# Shaping an antibody against YddM

The starting design is an antibody Fv whose heavy and light variable domains both rest on the target, the putative HTH-type transcriptional regulator YddM.

Target sequence: MNMYNPAHPGEVLREWLPEGMRIEQAAKELHISRTTLSKVLNAKSGLTATMALRLSAWLGTSPDLWLGMQLQWELRQAKKKRLPTIKPLKRQAASIA

Starting design: VH: QVQLQQSRAELARPGASVKMSCKASGYKFTKTLDQWVKQRPGQALEWIGYIFPNFGYLKNNQKFKDKATLTADKSSSTAYMQLSSLTSDDSAVYYCARQSRFSIYWGQGTTLTVSS VL: DIVLTQSPAILSVTPGDSVSLSCRASQSTDGFLHWYQQRSHESPRLLITYNGKLASGIPSRFSGNGSGTDFTLNINSVETEDFGMYFCQQSLSDPYTFGGGTKLEIK

Predicted complex (target, then binder):
């Protein structure tokens, strides 16, 4: 198993949709367009905070679950890219974050 | 019928490490979110973290970041939790719980006793 | 962290009584509050999930209500199998937290 290569959250959502439910019906119950839902399911767009709340209410999950998966995936994609060298600020304070 | 079988009770010395397991059996148990919870007598339950093996996600409660390491073996449907640098505060019952879109299932718990 | 405070700590009743268990959150949970039952020497069992929905296979004598920070688990006509510990749990934000529990015991 590859614990460091997260799937797109849309793959998780596709697995967790009610069995046999059409995308159109799922979009209707979530009050979003079929196109919006299809883009997420096909990994063409990410989850918004609003969608995470709607999914959580619909499926009984935590909104932090969906947003956390989105974050983990996005960080993985960003780390695949070459980034410019960023010099630390010369004056840095300790931070709780 | 879905069943989660956790590993047997552990007795450990301070400073040691232990690794507990949680194995699923049953044919409707696929692609679950695998969670771990600590229960000490007289204290609230504590969420330790989750692992989502089929999709490559892991999250720890920050309190347990340096204490608990979560892993899994998808082929055997087994989740693992390793506890390190044991102290008497680690003496507790530890539960695994597996969440699907339908429900959450709990293992029977593994009792850890840390004594000198 | 969202702190969940349950009251009473112990509730002694006779089978057939109806009871209400309280859970108060330090900040709003937006309906992401769950209830679990734990009988003596058993693992937790989900009773009530998001927005007071009864979990699959749970008898209708259990119900959950409340909003914002104040939540109640109701047990209508307690049966002998209902004695044990009851916990609330919030799943709105990390870290997910549990209340300290209410012990429901026979009078």
């Amino acid at each position: 198993m590859n614990m460091y290569n997260p799937a797109h959250p849309g793959e998780v959502l596709r697995e967790w949709l009610p069995e046999g439910m059409r995308i159109e019906q799922a979009a209707k119950e979530l009050h979003i367009s079929r196109t919006t839902l299809s883009k997420v399911l096909n990994a063409k767009s990410g989850l918004t905070a609003t969608m995470a709340l709607r999914l959580s209410a619909w499926l009984g999950t935590s909104p932090d679950l969906w947003l956390g998966m989105q974050l983990q995936w996005e960080l993985r994609q960003a780390k695949k890219k070459r980034l410019p060298t960023i010099k630390p600020l010369k004056r840095q304070a300790a931070s709780i974050a | 019928q879905v069943q989660l079988q956790q590993s047997r009770a552990e007795l450990a010395r301070p400073g040691a490490s232990v690794k507990m397991s949680c194995k699923a059996s049953g044919y409707k148990f696929t692609k679950t979110l695998d969670q771990w919870v600590k229960q000490r007598p007289g204290q609230a339950l504590e969420w330790i973290g989750y692992i989502f093996p089929n999709f490559g996600y892991l999250k720890n409660n920050q309190k347990f970041k340096d204490k608990a390491t979560l892993t899994a073996d998808k082929s055997s449907s087994t989740a693992y939790m390793q506890l390190s640098s044991l102290t008497s505060d680690d003496s507790a019952v530890y539960y695994c719980a597996r969440q699907s879109r339908f429900s959450i299932y709990w293992g029977q718990g593994t009792t850890l006793t840390v004594s000198s | 962290d969202i702190v969940l405070t349950q009251s009473p700590a112990i509730l002694s009743v006779t089978p057939g009584d109806s009871v209400s268990l309280s859970c108060r959150a330090s900040q709003s949970t937006d309906g992401f509050l769950h209830w679990y039952q734990q009988r003596s020497h058993e693992s937790p069992r989900l009773l009530i999930t998001y927005n007071g929905k009864l979990a699959s296979g749970i008898p209708s004598r259990f119900s959950g209500n409340g909003s914002g920070t104040d939540f109640t688990l109701n047990i209508n006509s307690v049966e002998t199998e209902d004695f044990g510990m009851y916990f609330c749990q919030q799943s709105l934000s990390d870290p997910y937290t549990f209340g300290g529990g209410t012990k429901l015991e026979i009078k």

All structures and binding outcomes here come from computation, not measurement. Numbering runs sequentially along each chain, without an antibody scheme. Binder residues are marked heavy or light, and all others belong to the target.

Heavy Phe52, in CDR-H2, lies against a hydrophobic patch of target Val12, Trp16 and Met69, with heavy Phe55 and Tyr57 nearby. Heavy Lys31 and Arg101 form salt bridges with target Glu15 and Glu19, respectively. The light chain covers target Ser56, Ala57 and Ser62 through Asp64.

## Design 1

Is binding worse or better with phenylalanine in place of heavy Tyr57 and asparagine in place of light Ser93? Neither; it is predicted to be about the same.

Without its hydroxyl, the heavy-chain ring loses a hydrogen bond to the target's Ala7 backbone and leaves Pro6. It keeps Met69 and Gln72 and adds Leu65 and Gly68, which may compensate. Light position 93 only grazes Asp64 either way. Neither change is kept.

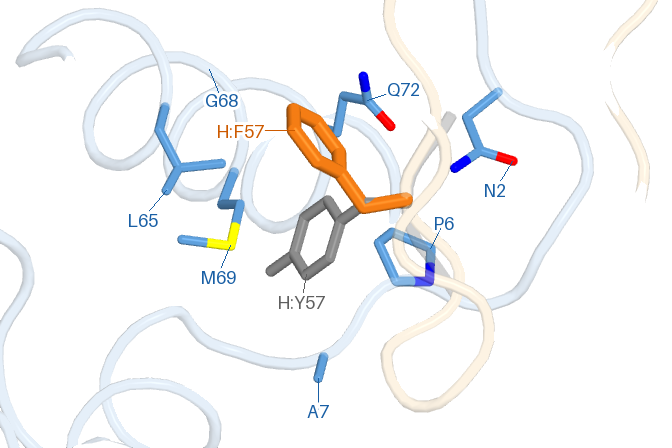
Phenylalanine (orange) replaces heavy Tyr57 (gray), with target Ala7, Leu65 and Met69 in blue. In every panel, a dashed line is a polar contact in that particular model; a bond that most other predictions lack is treated as absent in the text.

## Design 2

Would you estimate that leucine in place of light Tyr50 improves, impairs or maintains binding? The prediction is that it maintains it.

Both side chains at this CDR-L2 position rest on target Ala57, whose small methyl group apparently needs no aromatic partner. The starting design stays.

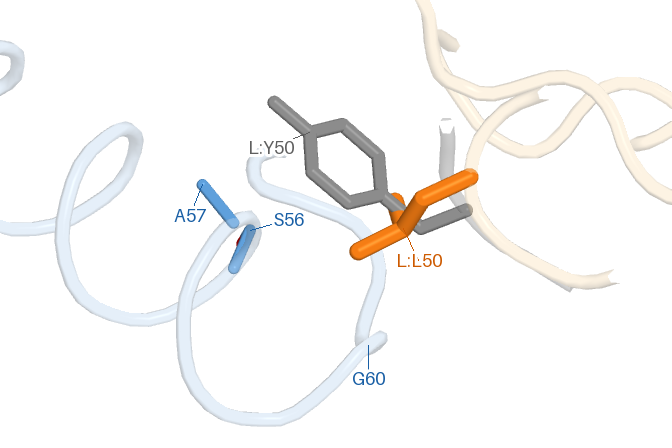
Leucine replaces light Tyr50 near target Ser56, Ala57 and Gly60.

## Design 3

Compared with the best design so far, does binding improve with leucine in place of heavy Tyr57 and methionine in place of heavy Arg101? No, predicted binding declines.

Heavy Leu57 holds only target Met69. In CDR-H3, arginine paired with target Glu19, hydrogen-bonded to the Glu15 and Leu17 backbones, and lay against Trp16 and Leu17. Uncharged methionine cannot supply those polar bonds and merely brushes Trp16. Either loss could be responsible, and both changes are dropped.

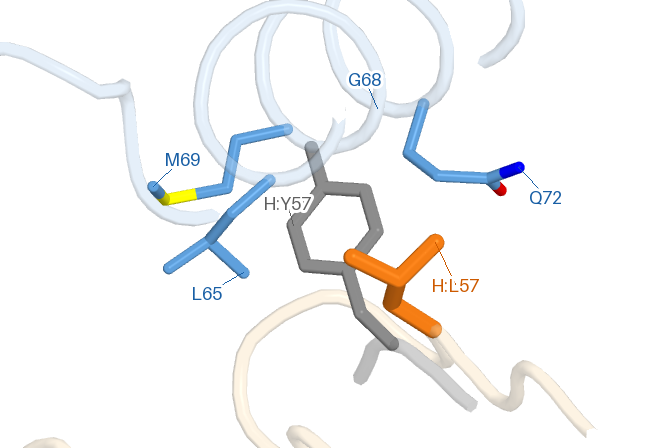
Leucine replaces heavy Tyr57 near target Met69 and Gln72, with the old binder laid onto the new pose.

## Design 4

Does binding get worse or better with phenylalanine in place of heavy Leu33 and valine in place of light Tyr50? Neither, according to the prediction.

The larger CDR-H1 side chain keeps target Leu65 and reaches Trp16, while valine still covers Ala57. The added contact brings no clear net benefit, so the starting design remains.

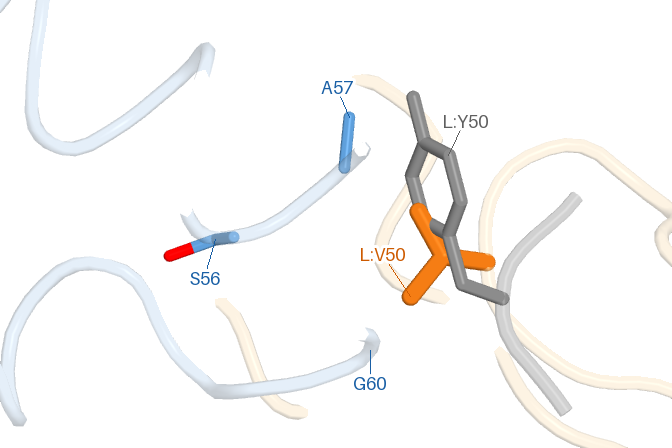
Valine replaces light Tyr50 beside target Ser56 and Ala57.

## Design 5

Are asparagine in place of heavy Gly56 and threonine in place of heavy Phe102 likely to improve, impair or maintain binding? They are predicted to improve it.

Glycine hardly reaches the target's N-terminal segment from CDR-H2. Asparagine lies against Asn2, and its amide hydrogen-bonds to the Asn2 and Asn5 backbones, although neighbouring heavy Tyr57 loses its bond to Ala7. Heavy position 102 makes no lasting contact before or after. Asparagine is thus the more visible explanation, but its effect is not isolated. Both changes carry forward.

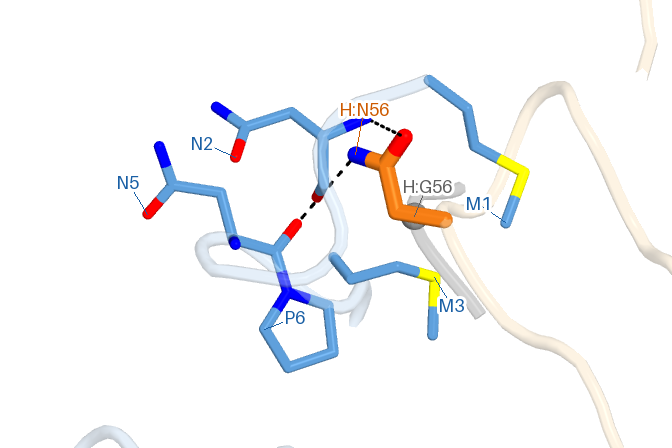
Asparagine replaces heavy Gly56 near target Asn2, Met3 and Asn5.

## Design 6

Does a version with tyrosine in place of light Ser91 bind better than the best design so far? Yes, predicted binding improves.

This CDR-L3 position keeps its backbone hydrogen bond to target Ser62, and the ring now lies on Gly60 and Thr61. It probably covers loop surface that serine is too short to reach. Elsewhere, heavy Leu33 gains contact with target Trp16. The tyrosine is kept.

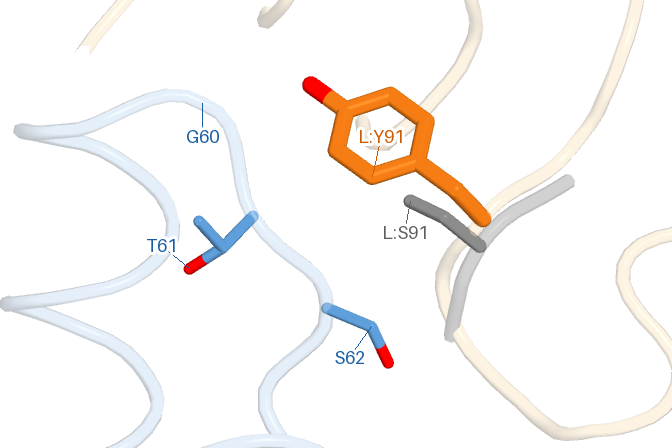
Tyrosine replaces light Ser91 beside target Gly60, Thr61 and Ser62.

## Design 7

Is binding worse or better with leucine in place of both heavy Phe52 and light Tyr96? Neither; computed binding is roughly unchanged.

Heavy Leu52 loses target Trp16 but retains Val12, Leu65 and Met69, suggesting that a smaller hydrophobic group can serve. Light Leu96 gives up a hydrogen bond to target Ser62, while light Asp94 gains one. Neither change is adopted.

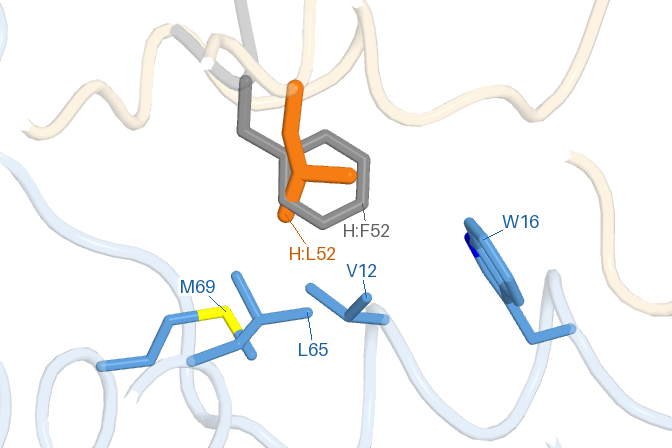
Leucine replaces heavy Phe52 among target Val12, Trp16, Leu65 and Met69.

## Design 8

Would isoleucine in place of heavy Leu33 and histidine in place of heavy Phe52 improve, impair or maintain binding? They are predicted to impair it severely.

Isoleucine preserves the contacts with target Trp16 and Leu65. Histidine, however, leaves Leu65 and Met69 and only skims Val12 and Trp16. Heavy Lys31 also loses its salt bridge. A polar ring probably suits this hydrophobic patch poorly, though the isoleucine may contribute. Both are discarded.

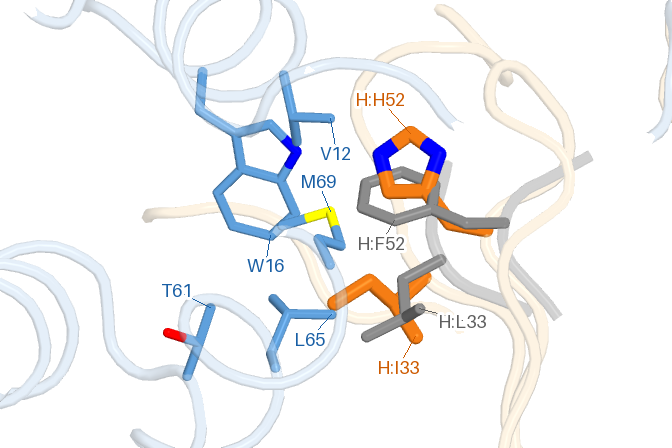
Histidine replaces heavy Phe52 and isoleucine replaces heavy Leu33 near target Trp16 and Leu65.

## Design 9

Against the best design so far, is binding improved by leucine in place of heavy Phe55 and valine in place of heavy Leu58? No, predicted binding falls sharply.

Heavy Leu55 still meets target Ala7 and Val12, but loses Glu11, Glu15 and the backbone-to-backbone hydrogen bond with Ala7. The shorter valine lets go of target Met1. Neighbouring contacts go too, suggesting that CDR-H2 as a whole sits less well. Neither change survives.

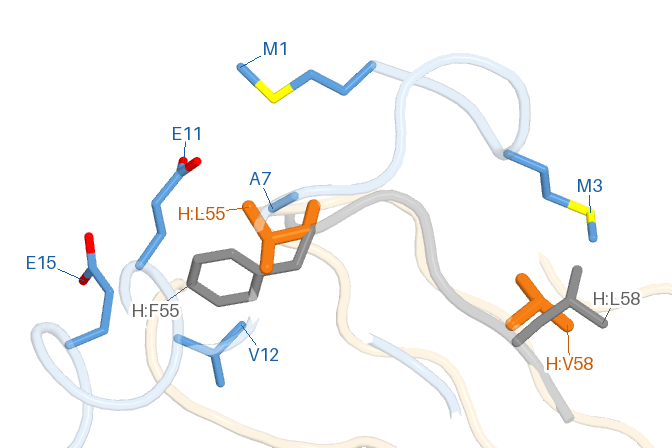
Leucine replaces heavy Phe55 and valine replaces heavy Leu58, with target Met1, Ala7 and Glu15.

## Design 10

With leucine in place of heavy Tyr50 and asparagine in place of light Ser93, is binding worse or better? Neither, in the model.

Leucine meets target Leu65 as tyrosine did, so nonpolar contact seems sufficient there. Light position 93 stays on the fringe. The changes are set aside.

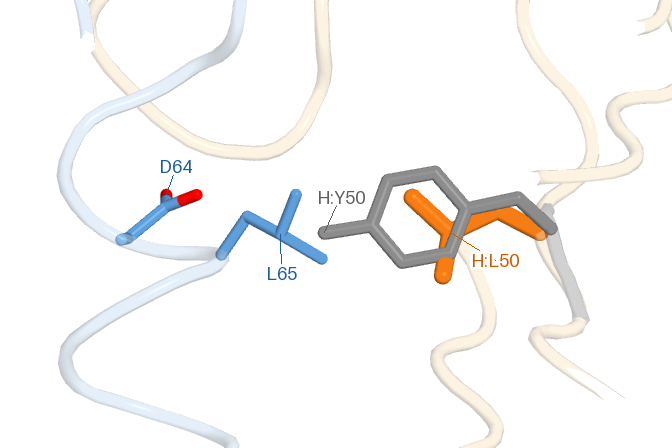
Leucine replaces heavy Tyr50 near target Asp64 and Leu65.

## Design 11

Do you expect phenylalanine in place of light Tyr96 to improve, impair or maintain binding? It is predicted to maintain it.

Removing the hydroxyl ends a hydrogen bond to target Ser62, but the ring stays against that residue and also meets Asp64. The bond appears dispensable. Tyrosine stays.

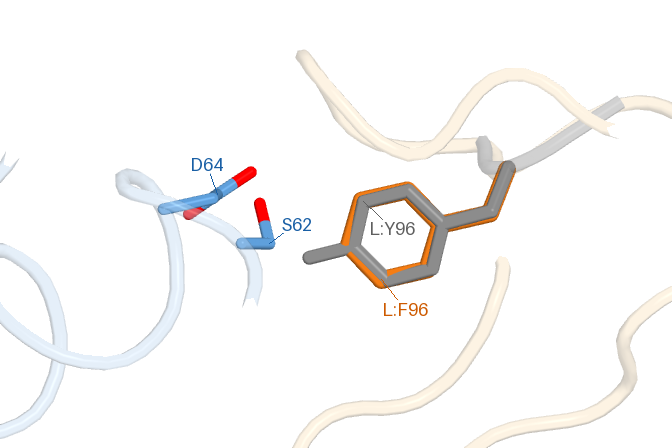
Phenylalanine replaces light Tyr96 beside target Ser62 and Asp64.

## Design 12

Does lysine in place of light Ser93 improve on the best design so far? No, predicted binding is on a par.

A positive charge near target Asp64 could in principle form a salt bridge, but lysine, like serine, scarcely engages it. Being near an opposite charge does not ensure pairing. Serine remains.

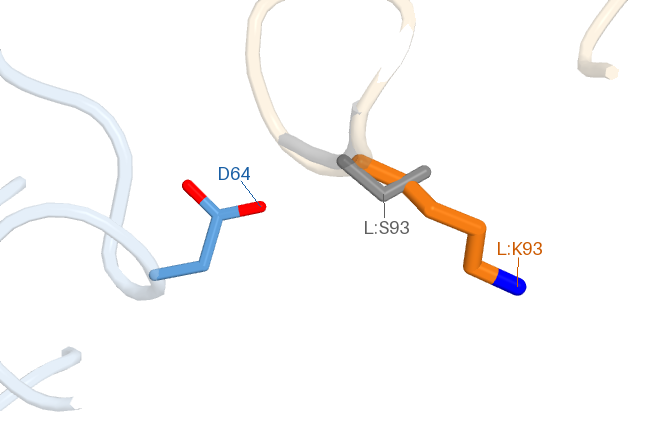
Lysine replaces light Ser93 near target Asp64.

## Design 13

Is binding worse or better with phenylalanine in place of heavy Ser100 and glutamate in place of light Asp94? Better, by the prediction.

In CDR-H3, phenylalanine settles against target Trp16, which serine hardly reached. Glutamate keeps the backbone hydrogen bond to target Asp64 and presses against it, bringing like charges close. Aromatic packing plausibly outweighs that repulsion and the contacts heavy Asn56 loses with target Met1 and Asn2, but neither change is tested alone. Both carry forward.

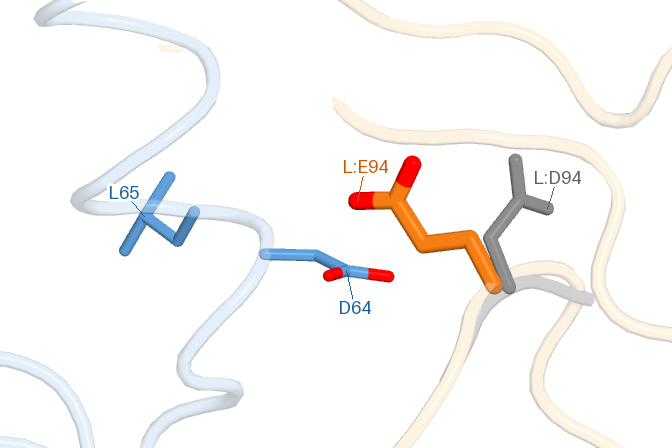
Glutamate replaces light Asp94 near target Asp64 and Leu65.

## Design 14

Should arginine in place of heavy Tyr57 and phenylalanine in place of light Tyr91 improve, impair or maintain binding? They are expected to maintain it.

Arginine loses target Met3 and Leu65, but stays along Gly68 and Met69 and hydrogen-bonds to the Gly68 backbone. Light Phe91 covers target Gly60 and Thr61, suggesting that the ring matters more than the hydroxyl. Both tyrosines stay.

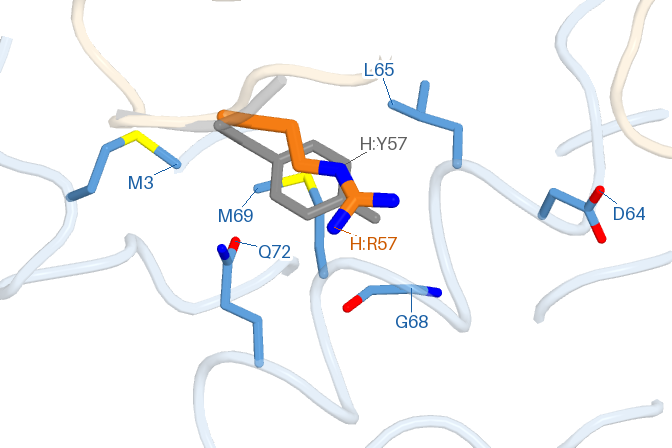
Arginine replaces heavy Tyr57 near target Met3, Gly68 and Met69.

## Design 15

Relative to the best design so far, does lysine in place of heavy Leu58 improve binding? No, modelled binding is comparable.

Lysine loses target Met1 but still leans on Met3, perhaps through the hydrocarbon part of its side chain. Leucine is retained.

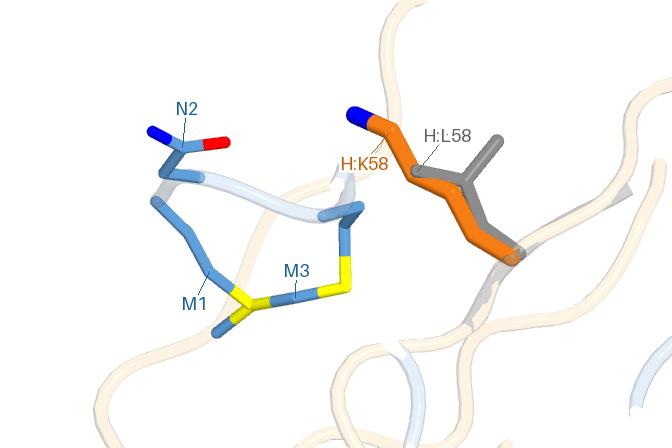
Lysine replaces heavy Leu58 beside target Met1, Asn2 and Met3.

## Design 16

Does binding become worse or better with histidine in place of heavy Phe55 and threonine in place of heavy Phe100? It is predicted to be worse.

Histidine gains a hydrogen bond to target Glu15 but loses Glu11 and the backbone bond to Ala7. Threonine makes only glancing contact with Trp16, and heavy Lys31 loses its salt bridge. Removing either phenylalanine could explain the decline, and both stay in place.

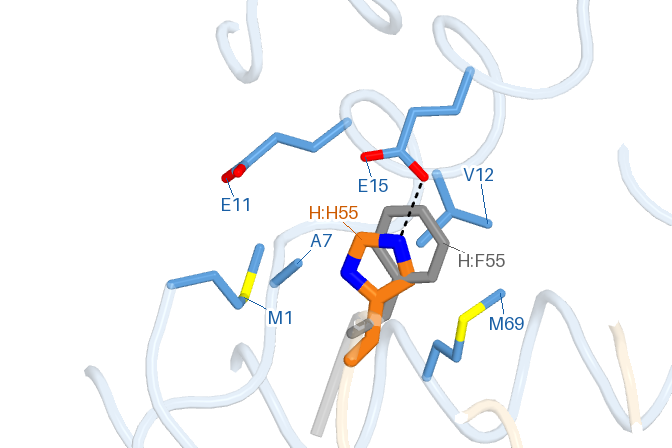
Histidine replaces heavy Phe55 near target Ala7, Glu11, Val12 and Glu15.

## Design 17

Does isoleucine in place of light Leu92 give better binding than the best design so far? No, predicted binding is about level.

Both isomers rest on target Pro63. A backbone hydrogen bond to Ser62 disappears without evident cost. Leucine stays.

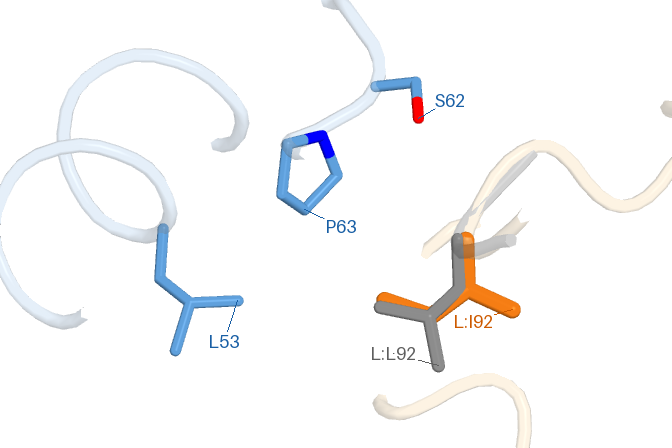
Isoleucine replaces light Leu92 near target Leu53, Ser62 and Pro63.

## The resulting antibody

Design 13 is the best overall, carrying heavy Asn56, Phe100 and Thr102 with light Tyr91 and Glu94. It is predicted to bind far better than the start, and its interface is modelled with confidence.

Final sequence: VH: QVQLQQSRAELARPGASVKMSCKASGYKFTKTLDQWVKQRPGQALEWIGYIFPNFNYLKNNQKFKDKATLTADKSSSTAYMQLSSLTSDDSAVYYCARQFRTSIYWGQGTTLTVSS VL: DIVLTQSPAILSVTPGDSVSLSCRASQSTDGFLHWYQQRSHESPRLLITYNGKLASGIPSRFSGNGSGTDFTLNINSVETEDFGMYFCQQYLSEPYTFGGGTKLEIK

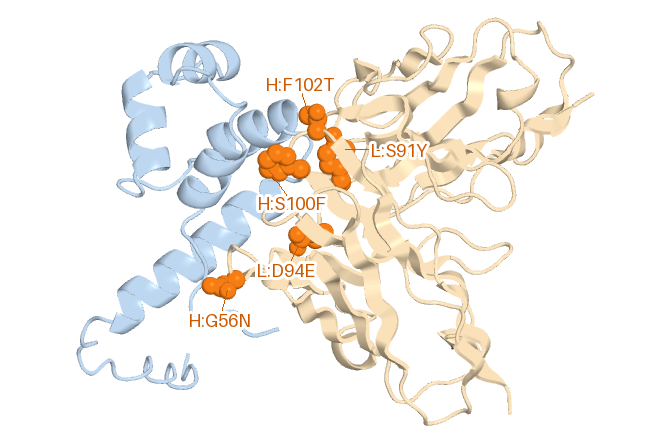
The final complex shows the target in pale blue, the binder in pale orange and the side chains that differ from the start as orange spheres.

## What YddM wants from a binder

The predictions favor hydrophobic cover over target Val12, Trp16, Leu65 and Met69. Heavy position 52 provides it with phenylalanine or leucine, supported by heavy Leu33 and Phe100 against Trp16. Heavy Phe55 spans target Ala7, Glu11, Val12 and Glu15, and both designs that replace it fare worse, though each includes another change.

Around that core, they favor an aromatic ring at light position 91 against the target's Gly60 to Ser62 loop, the only gain traced to a single change. Side chains that hydrogen-bond to target backbone, such as heavy Asn56 and Arg101, also appear useful. Position 50 in either chain and light positions 92, 93 and 96 tolerate the substitutions tried without benefit.

The predictions argue against histidine at heavy position 52, smaller residues at heavy positions 55 and 100, and losing heavy Arg101 while shortening heavy Tyr57. Each warning rests on paired changes, so the share belonging to any one residue remains uncertain.